User: The target is bacterial precorrin-2 C(20)-methyltransferase.

Target sequence: MQNGTLYGIGVGPGDPDLITLKAAKILQQVETVFAAASTKNSHSIAMEILSPHMNSDVPVVRLGFPMTRSKIELAHAWENNAHQVMEFLKQGRKAAFITLGDPMLYSTFGYMYRTIRNKAPDIPIEIVPGITSYQAGAAAAGEILAEAEESVAVISGALGAQNLKRIIHQTDNVVMLKVYRNYGKIMDMLDELGLMENATLISRCGLEDQEIIHDLRNRPDVPPPYLSLLLIRKNNRNG

Starting minibinder: GLEITVIYDAGNPEQLESEVKDTDSDDDEYVEEGYLSMKVPQKNISLPELVMRLREMMREGKSIQEVRQFLRSLQ

Co-folded model of the target and the binder:
């Protein structure tokens, strides 16, 4: 029996109209949709994007893993999940593994992809890119991410602001993701660097309660929503 | 059509607090008009069989309560 295909699909950042035509076509060809465990809110956003493009007999399976601090147990859980997915695909069946944004950037798809390539290289994997939160955020905010010879660094704020301090002197523009958890520390760092007026905060882009703040000096000092990112430019583009 | 989401769980009763915990309520089971979300331990059914069984029930037009009963039998 010929192996089925796994489709790694980015569904886009939240706006249902930003799903790709290729993603929509593939979603009509799969028997099931996989996703890693996620917050209920993120899952609801993804389902609203996906549901119009799925056949009515296609279940969604969120691949869970144990709540533990043990890296060994987590690795075993991911390996078990990958094994189950490989067994499904070896029966000649098609599945999508979906993520918000793009599957090749800060997505649990990366672990599934590497594991299947290493353990079952004959299983075809096709990857469909998706529009990232920062591409949609830049468009909504009217912020140009880079021009001419400028560089852009994409970093995470999940572990604090030290990544920003380390990289800011080697790049022209910074996209900082996952800023809600360490917002205060990130704001303190921006103030230290003299960049508060050079940072644009975008929250829940493409959703009804979207917020865009072009100068953080004017925002109350409260943590932003879960889906928030910063666009930080070292050079003022005001003419 | 009926939307079915299954959390295919490794059998550990605790989630990773630092990654998935937020202000949301317990999401072991969620039922709304046309939508069902439930946990299923991985040790009680294989993934290929789980998908096959769910697709059969969806194609047969089983009610949300009939699918819910099946999933509860796996818990």

Reply: Every structure and outcome here is a computed prediction, and nothing has been measured.

User: Is it favourable to give the binder serine in place of Tyr8 and valine in place of Glu19?

Reply: No, it is predicted to be unfavourable, so the starting design remains the current lead. Tyr8, on the binder's first strand, rests against target Val61 and Gln84 and makes backbone hydrogen bonds to target Arg62 and Gly64. Serine keeps none of this, and the binder shifts. Position 19 has no lasting contact either way, so losing the ring is the likelier cause.

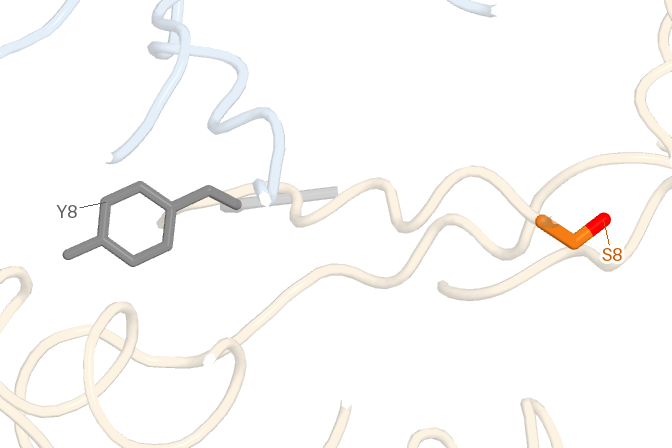
Serine (orange) in place of Tyr8 (gray), with the old binder laid onto the new pose and no target residue, otherwise blue, near enough to draw. In every panel, a dashed line is a polar contact in that particular model; the text counts only contacts that most of the models share.

User: Is a candidate with phenylalanine in place of Leu36 and glutamate in place of Arg53 a downgrade?

Reply: No, it is a predicted upgrade and becomes the current lead. Neither site, on the third strand and first helix respectively, holds the target before or after. The pose shifts: binder Glu3 gains backbone pairing and a salt bridge with target Arg62, while binder Ile4 and Val6 lose their bonds to target Val60. The contacts do not reveal which swap helps.

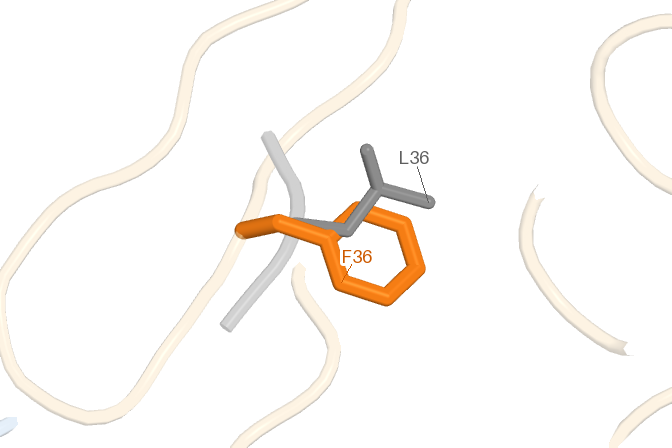
Phenylalanine in place of Leu36, with no target residue close enough to show.

User: With isoleucine in place of Asp27, alanine in place of Ser37 and proline in place of Leu54, does it bind more or less avidly?

Reply: Far less avidly, by prediction, and no reliable pose emerges. Binder Asp27 and Ser37 only graze the target, while Leu54 lies against target Pro59. Proline lacks the backbone hydrogen a helix needs and may disrupt the first helix, though that swap is not isolated.

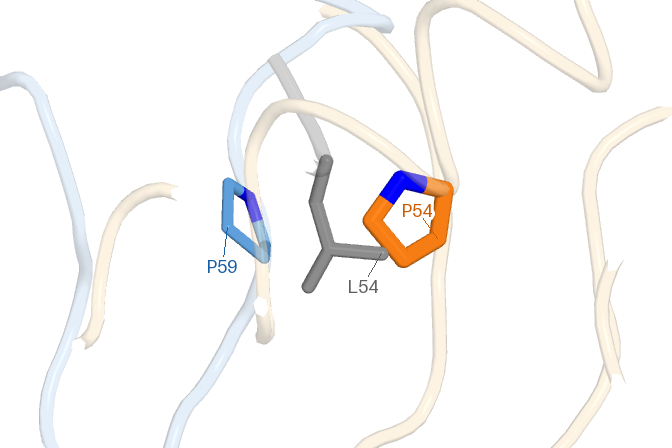
Proline in place of Leu54, laid onto the earlier pose beside target Pro59.

User: Do phenylalanine in place of Pro48, histidine in place of Arg59 and glutamine in place of Glu60 bring stronger binding?

Reply: Yes, stronger binding is predicted, and all three first-helix swaps are kept. Phe48 retains proline's contacts with target Phe88 and Gln91, and lies against target Arg93 instead of bonding to it through the backbone. Binder Met52 also reaches target Phe88. His59 gives up a salt bridge to target Asp57, and position 60 stays off the interface, so added packing plausibly drives the gain.

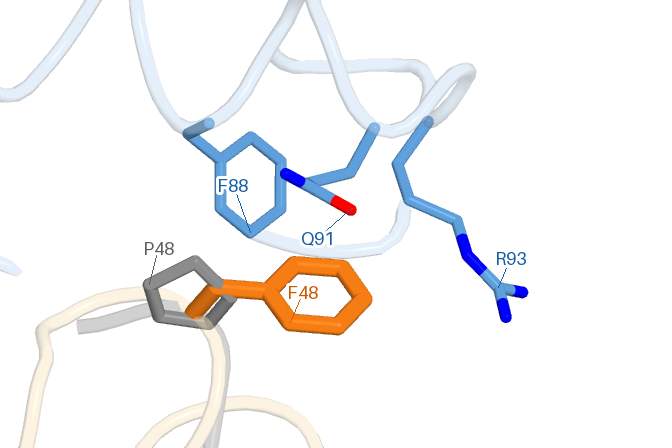
Phenylalanine in place of Pro48, with target Phe88, Gln91 and Arg93.

User: True or false: tryptophan in place of Glu32 and phenylalanine in place of Leu47 would boost affinity.

Reply: False; predicted affinity falls sharply, with no dependable placement of the binder. In the current lead, Glu32 only brushes target Ser44 from a loop, but Leu47 nestles among target Phe34, Val61, Gln84 and Phe88. A rigid ring may be too bulky for that largely hydrophobic site.

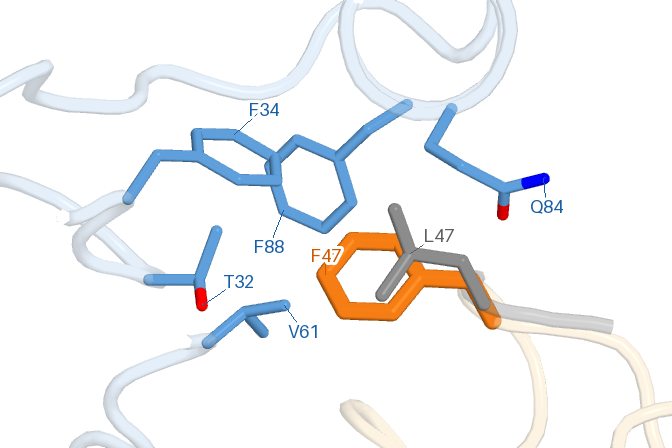
Phenylalanine in place of Leu47, with target Thr32, Phe34, Val61, Gln84 and Phe88.

User: Are glycine in place of Tyr30 and histidine in place of Glu32 favourable swaps?

Reply: No, the pair is modelled as unfavourable. This binder loop loses both Tyr30's packing against target Lys40 and its faint touch on target Ser44, and binder Ile7 leaves target Leu50. Glycine offers no side chain to cover lysine's hydrocarbon stem and may also loosen the loop.

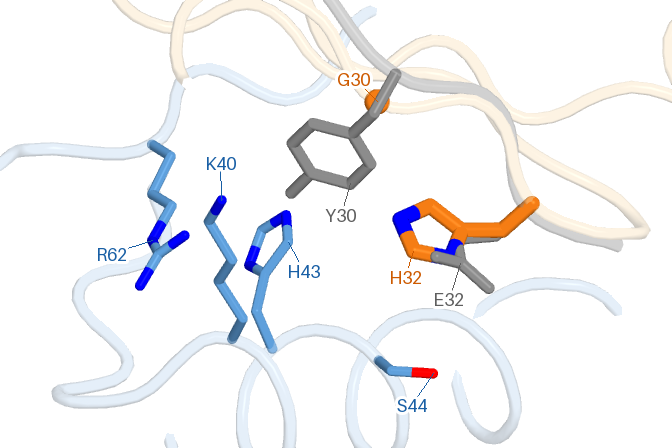
Glycine in place of Tyr30 and histidine in place of Glu32, with target Lys40, His43, Ser44 and Arg62.

User: Would leucine in place of Thr5, tyrosine in place of Ser37 and glutamate in place of Phe48 be a downgrade?

Reply: Yes, a large predicted downgrade. Leu5 drops threonine's hydrogen bond to target His43, although Tyr37 forms one, and Glu48 adds a salt bridge to target Arg93. Meanwhile binder Ile7 loses target Met47, Leu50 and Ser51. The new polar contacts apparently cannot repay that lost packing and the replacement of a ring by a charge beside target Phe88.

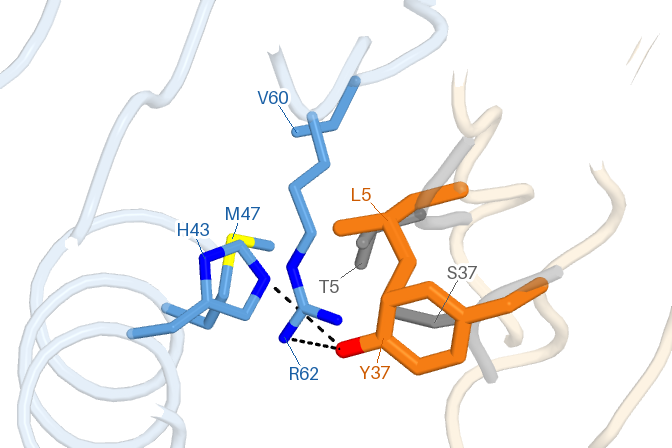
Leucine in place of Thr5 and tyrosine in place of Ser37, with target His43, Met47, Val60 and Arg62.

User: Does a candidate with leucine in place of Glu3, arginine in place of Tyr35 and leucine in place of Phe48 bind more or less avidly?

Reply: Far less avidly, the prediction says, and its pose is uncertain. The swaps remove the acid that pairs with target Arg62, the tyrosine lying on target Ser44 and Met47, and the ring against target Phe88. Any of these losses could contribute.

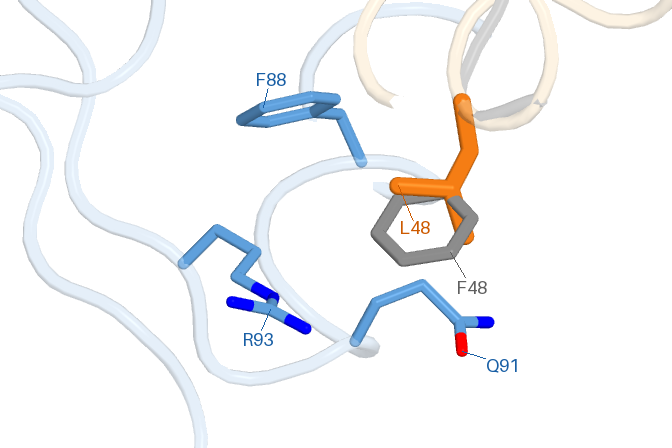
Leucine in place of Phe48, laid onto the earlier pose with target Phe88, Gln91 and Arg93.

User: Do threonine in place of Ile4, arginine in place of Tyr35 and valine in place of Arg55 strengthen binding?

Reply: No, predicted binding weakens greatly, leaving no trustworthy complex. Binder Ile4 only skims the target in the current lead, but Arg55 forms salt bridges with target Glu31 and Asp57, which valine cannot do. Binder Tyr35 is also replaced again, so the blame cannot be assigned.

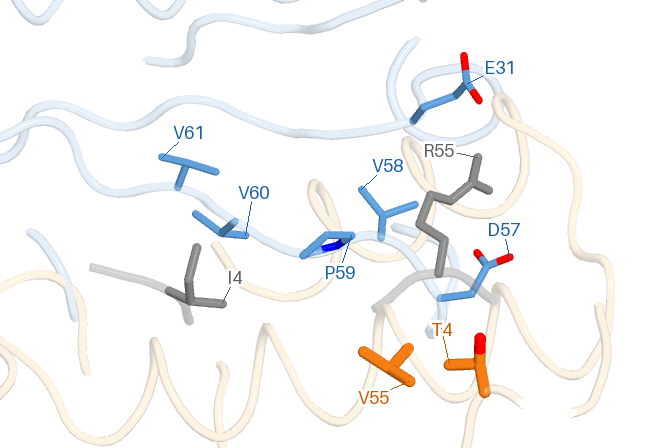
Valine in place of Arg55 and threonine in place of Ile4, laid onto the earlier pose with target Glu31 and Asp57 through Val61.

User: True or false: proline in place of Phe48 and lysine in place of Met58 would raise affinity.

Reply: False; computed affinity drops steeply. Proline regains its backbone bond to target Arg93, but both it and binder Met52 lose target Phe88, and binder Leu47 loses target Gln84. Lysine lies against target Asp57 as methionine does, which points to thinner packing around position 48 as the likelier problem.

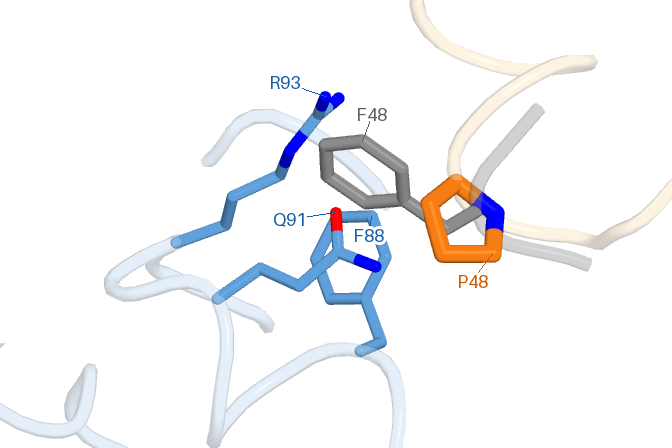
Proline in place of Phe48, with target Phe88, Gln91 and Arg93.

User: Is it favourable to put serine in place of Tyr30, arginine in place of Met58 and arginine in place of His59?

Reply: No, it is expected to be unfavourable. Arg58 bonds to the backbone of target Ser56, and Arg59 restores the salt bridge to target Asp57. However, Ser30 loses target Lys40, and hydrogen bonds from binder Tyr35 and Arg55 disappear. Added charge pairing seems insufficient to offset the losses.

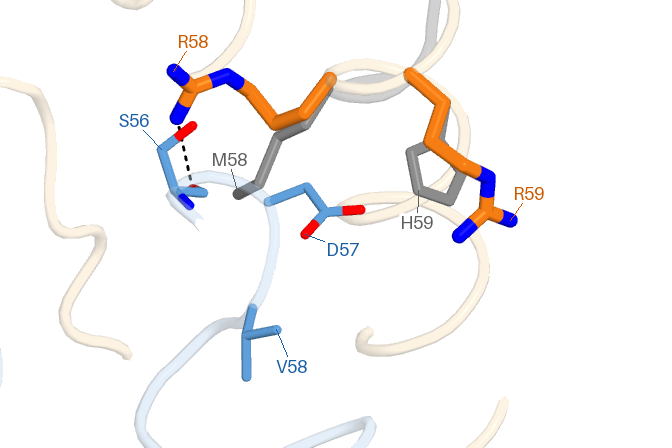
Arginines in place of Met58 and His59, with target Ser56, Asp57 and Val58.

User: Should leucine in place of Tyr35 with isoleucine in place of Phe48 count as a downgrade?

Reply: Yes, a large one in the prediction, and the binder adopts a different pose. Leu35 cannot make tyrosine's hydrogen bond to target Ser44 and scarcely reaches target Met47. Ile48 meets target Glu87 and Phe88 but leaves Gln91 and Arg93. Smaller aliphatic side chains may not cover what the rings do.

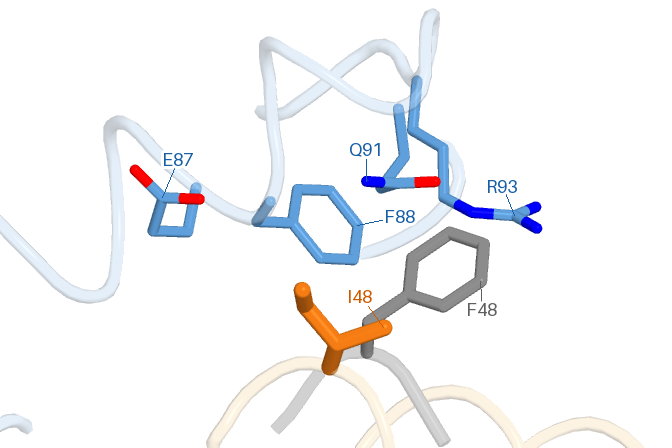
Isoleucine in place of Phe48, with target Glu87, Phe88, Gln91 and Arg93.

User: With serine in place of Glu3, valine in place of Ser18 and glutamate in place of Gln65, is binding more or less avid?

Reply: Far more avid, as modelled, and this candidate becomes the current lead. Ser3 gives up glutamate's hold on target Arg62, and the first strand slides along its partner. Binder Ile4 and Val6 replace Thr5 in backbone pairing with target Val60, and Val6 also pairs with target Arg62. Positions 18 and 65 have no stable contact before or after. Removing the salt bridge may free the strand to align better, though no swap is tested alone.

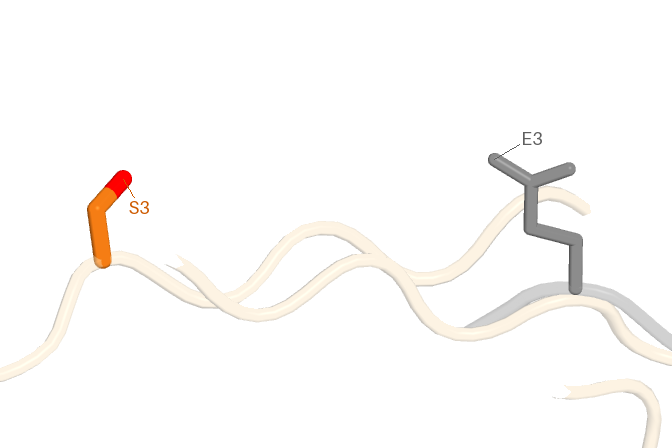
Serine in place of Glu3, with the old binder laid onto the new pose and no target residue near enough to draw.

User: Do phenylalanine in place of Leu47, tryptophan in place of Met52 and methionine in place of Arg55 give stronger binding?

Reply: No, binding is predicted to weaken severely, with no credible pose. Binder Leu47 and Met52 both touch target Phe88, so enlarging them may crowd the helix face, echoing the earlier phenylalanine at 47. Methionine also removes a positive charge beside target Glu31.

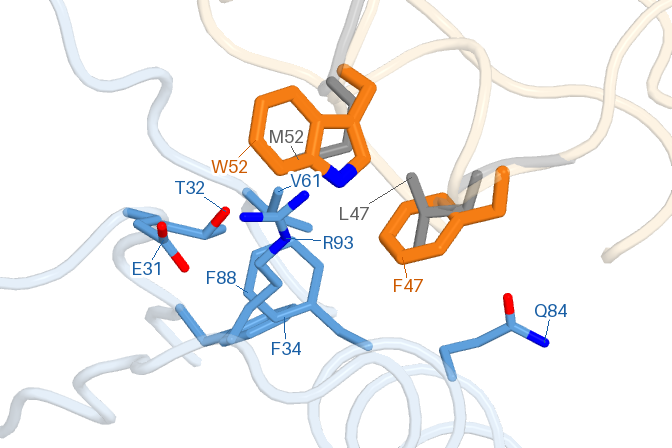
Phenylalanine in place of Leu47 and tryptophan in place of Met52, with target residues including Phe34, Val61, Phe88 and Arg93.

User: True or false: leucine in place of Tyr8 and valine in place of Phe48 would boost affinity.

Reply: False; expected affinity goes down. Leu8 preserves the backbone bonds and contact with target Gln84 but loses target Leu63 and Asn81. Val48 keeps target Phe88 and Gln91 but misses Arg93. Both smaller side chains probably bury less surface.

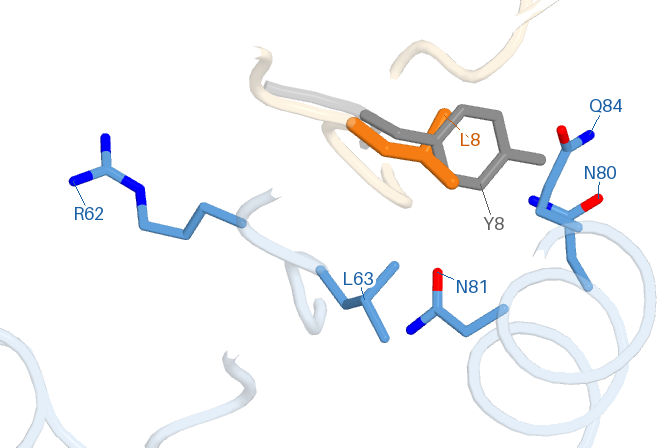
Leucine in place of Tyr8, with target Arg62, Leu63, Asn80, Asn81 and Gln84.

User: Are glycine in place of Glu29, threonine in place of Val51 and alanine in place of Met58 favourable?

Reply: They are predicted to be neutral, so the current lead stands. Loop position 29 stays clear of the target. Threonine, shaped much like valine, keeps the contacts with target Pro59, Val61 and Phe88. Alanine retains target Asp57 but loses Val58 and Pro59, perhaps offset by new contacts from binder Thr5 and His59.

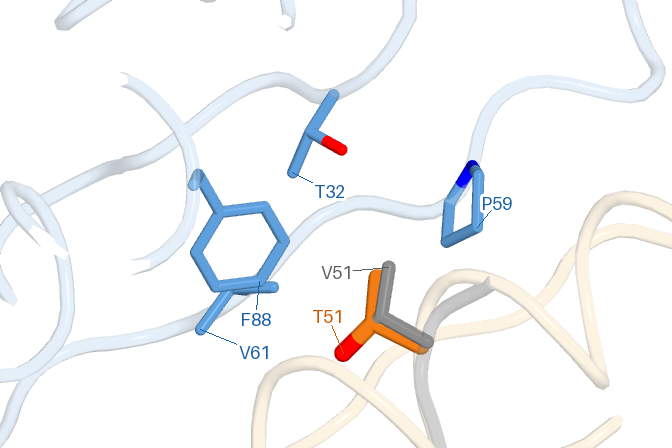
Threonine in place of Val51, with target Thr32, Pro59, Val61 and Phe88.

User: Is tryptophan in place of Phe48 with serine in place of Leu54 a downgrade?

Reply: No, it is modelled as essentially a lateral move and is not kept. Tryptophan holds target Phe88 and Gln91 while trading Arg93 for Glu87, and serine settles against target Pro59, which leucine only grazes. Binder Leu47 and Val51 lose some packing, yet another large aromatic seems acceptable at 48.

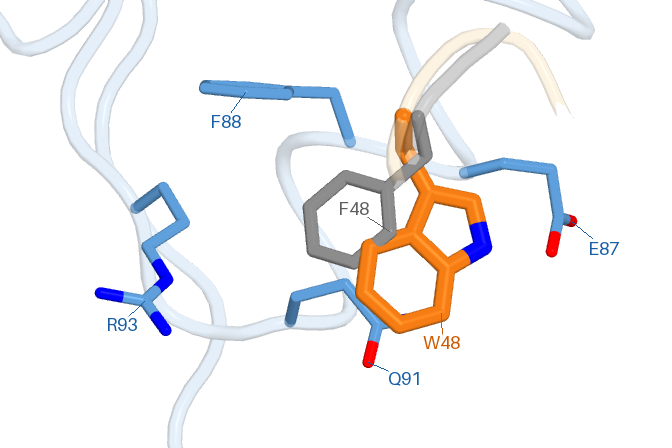
Tryptophan in place of Phe48, with target Glu87, Phe88, Gln91 and Arg93.

User: Which candidate is best overall, and what does this target want?

Reply: The best carries Ser3, Val18, Phe36, Phe48, Glu53, His59, Gln60 and Glu65. It is predicted to bind far better than the start, with a confidently modelled interface.

Final sequence: GLSITVIYDAGNPEQLEVEVKDTDSDDDEYVEEGYFSMKVPQKNISLFELVMELREMMHQGKSIEEVRQFLRSLQ

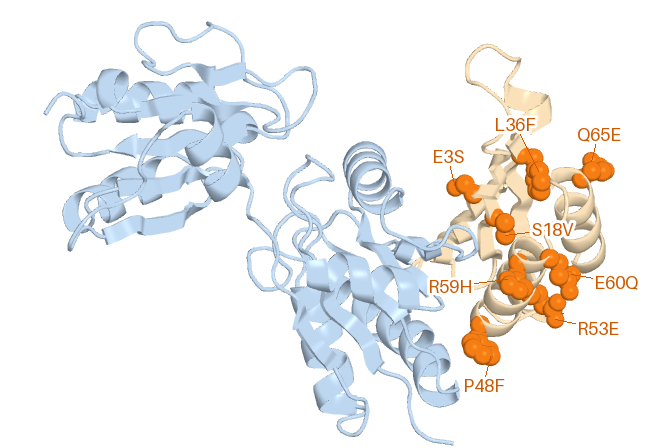
The final complex, with the target pale blue, the binder pale orange and side chains that differ from the start as orange spheres.

The predictions favour a binder strand whose Ile4, Val6 and Tyr8 pair through the backbone with target Val60, Arg62 and Gly64, with tyrosine's ring reaching target Leu63, Asn81 and Gln84. Beside it they favour a hydrophobic helix face around target Phe88: leucine at 47, a large aromatic at 48, a compact branched residue at 51 and methionine at 52. Binder Arg55 and Met58 extend this face over target Pro59, though 58 appears to tolerate alanine.

Because the swaps come in groups, the cautions are inferences. The predictions argue against shrinking binder Tyr8, enlarging Leu47, removing the ring at 48, replacing Tyr30, Tyr35 or Arg55, or putting proline in mid-helix. They also suggest avoiding glutamate at 3, which may hold the strand in a poorer alignment, and they do not reward salt bridges gained at the expense of packing.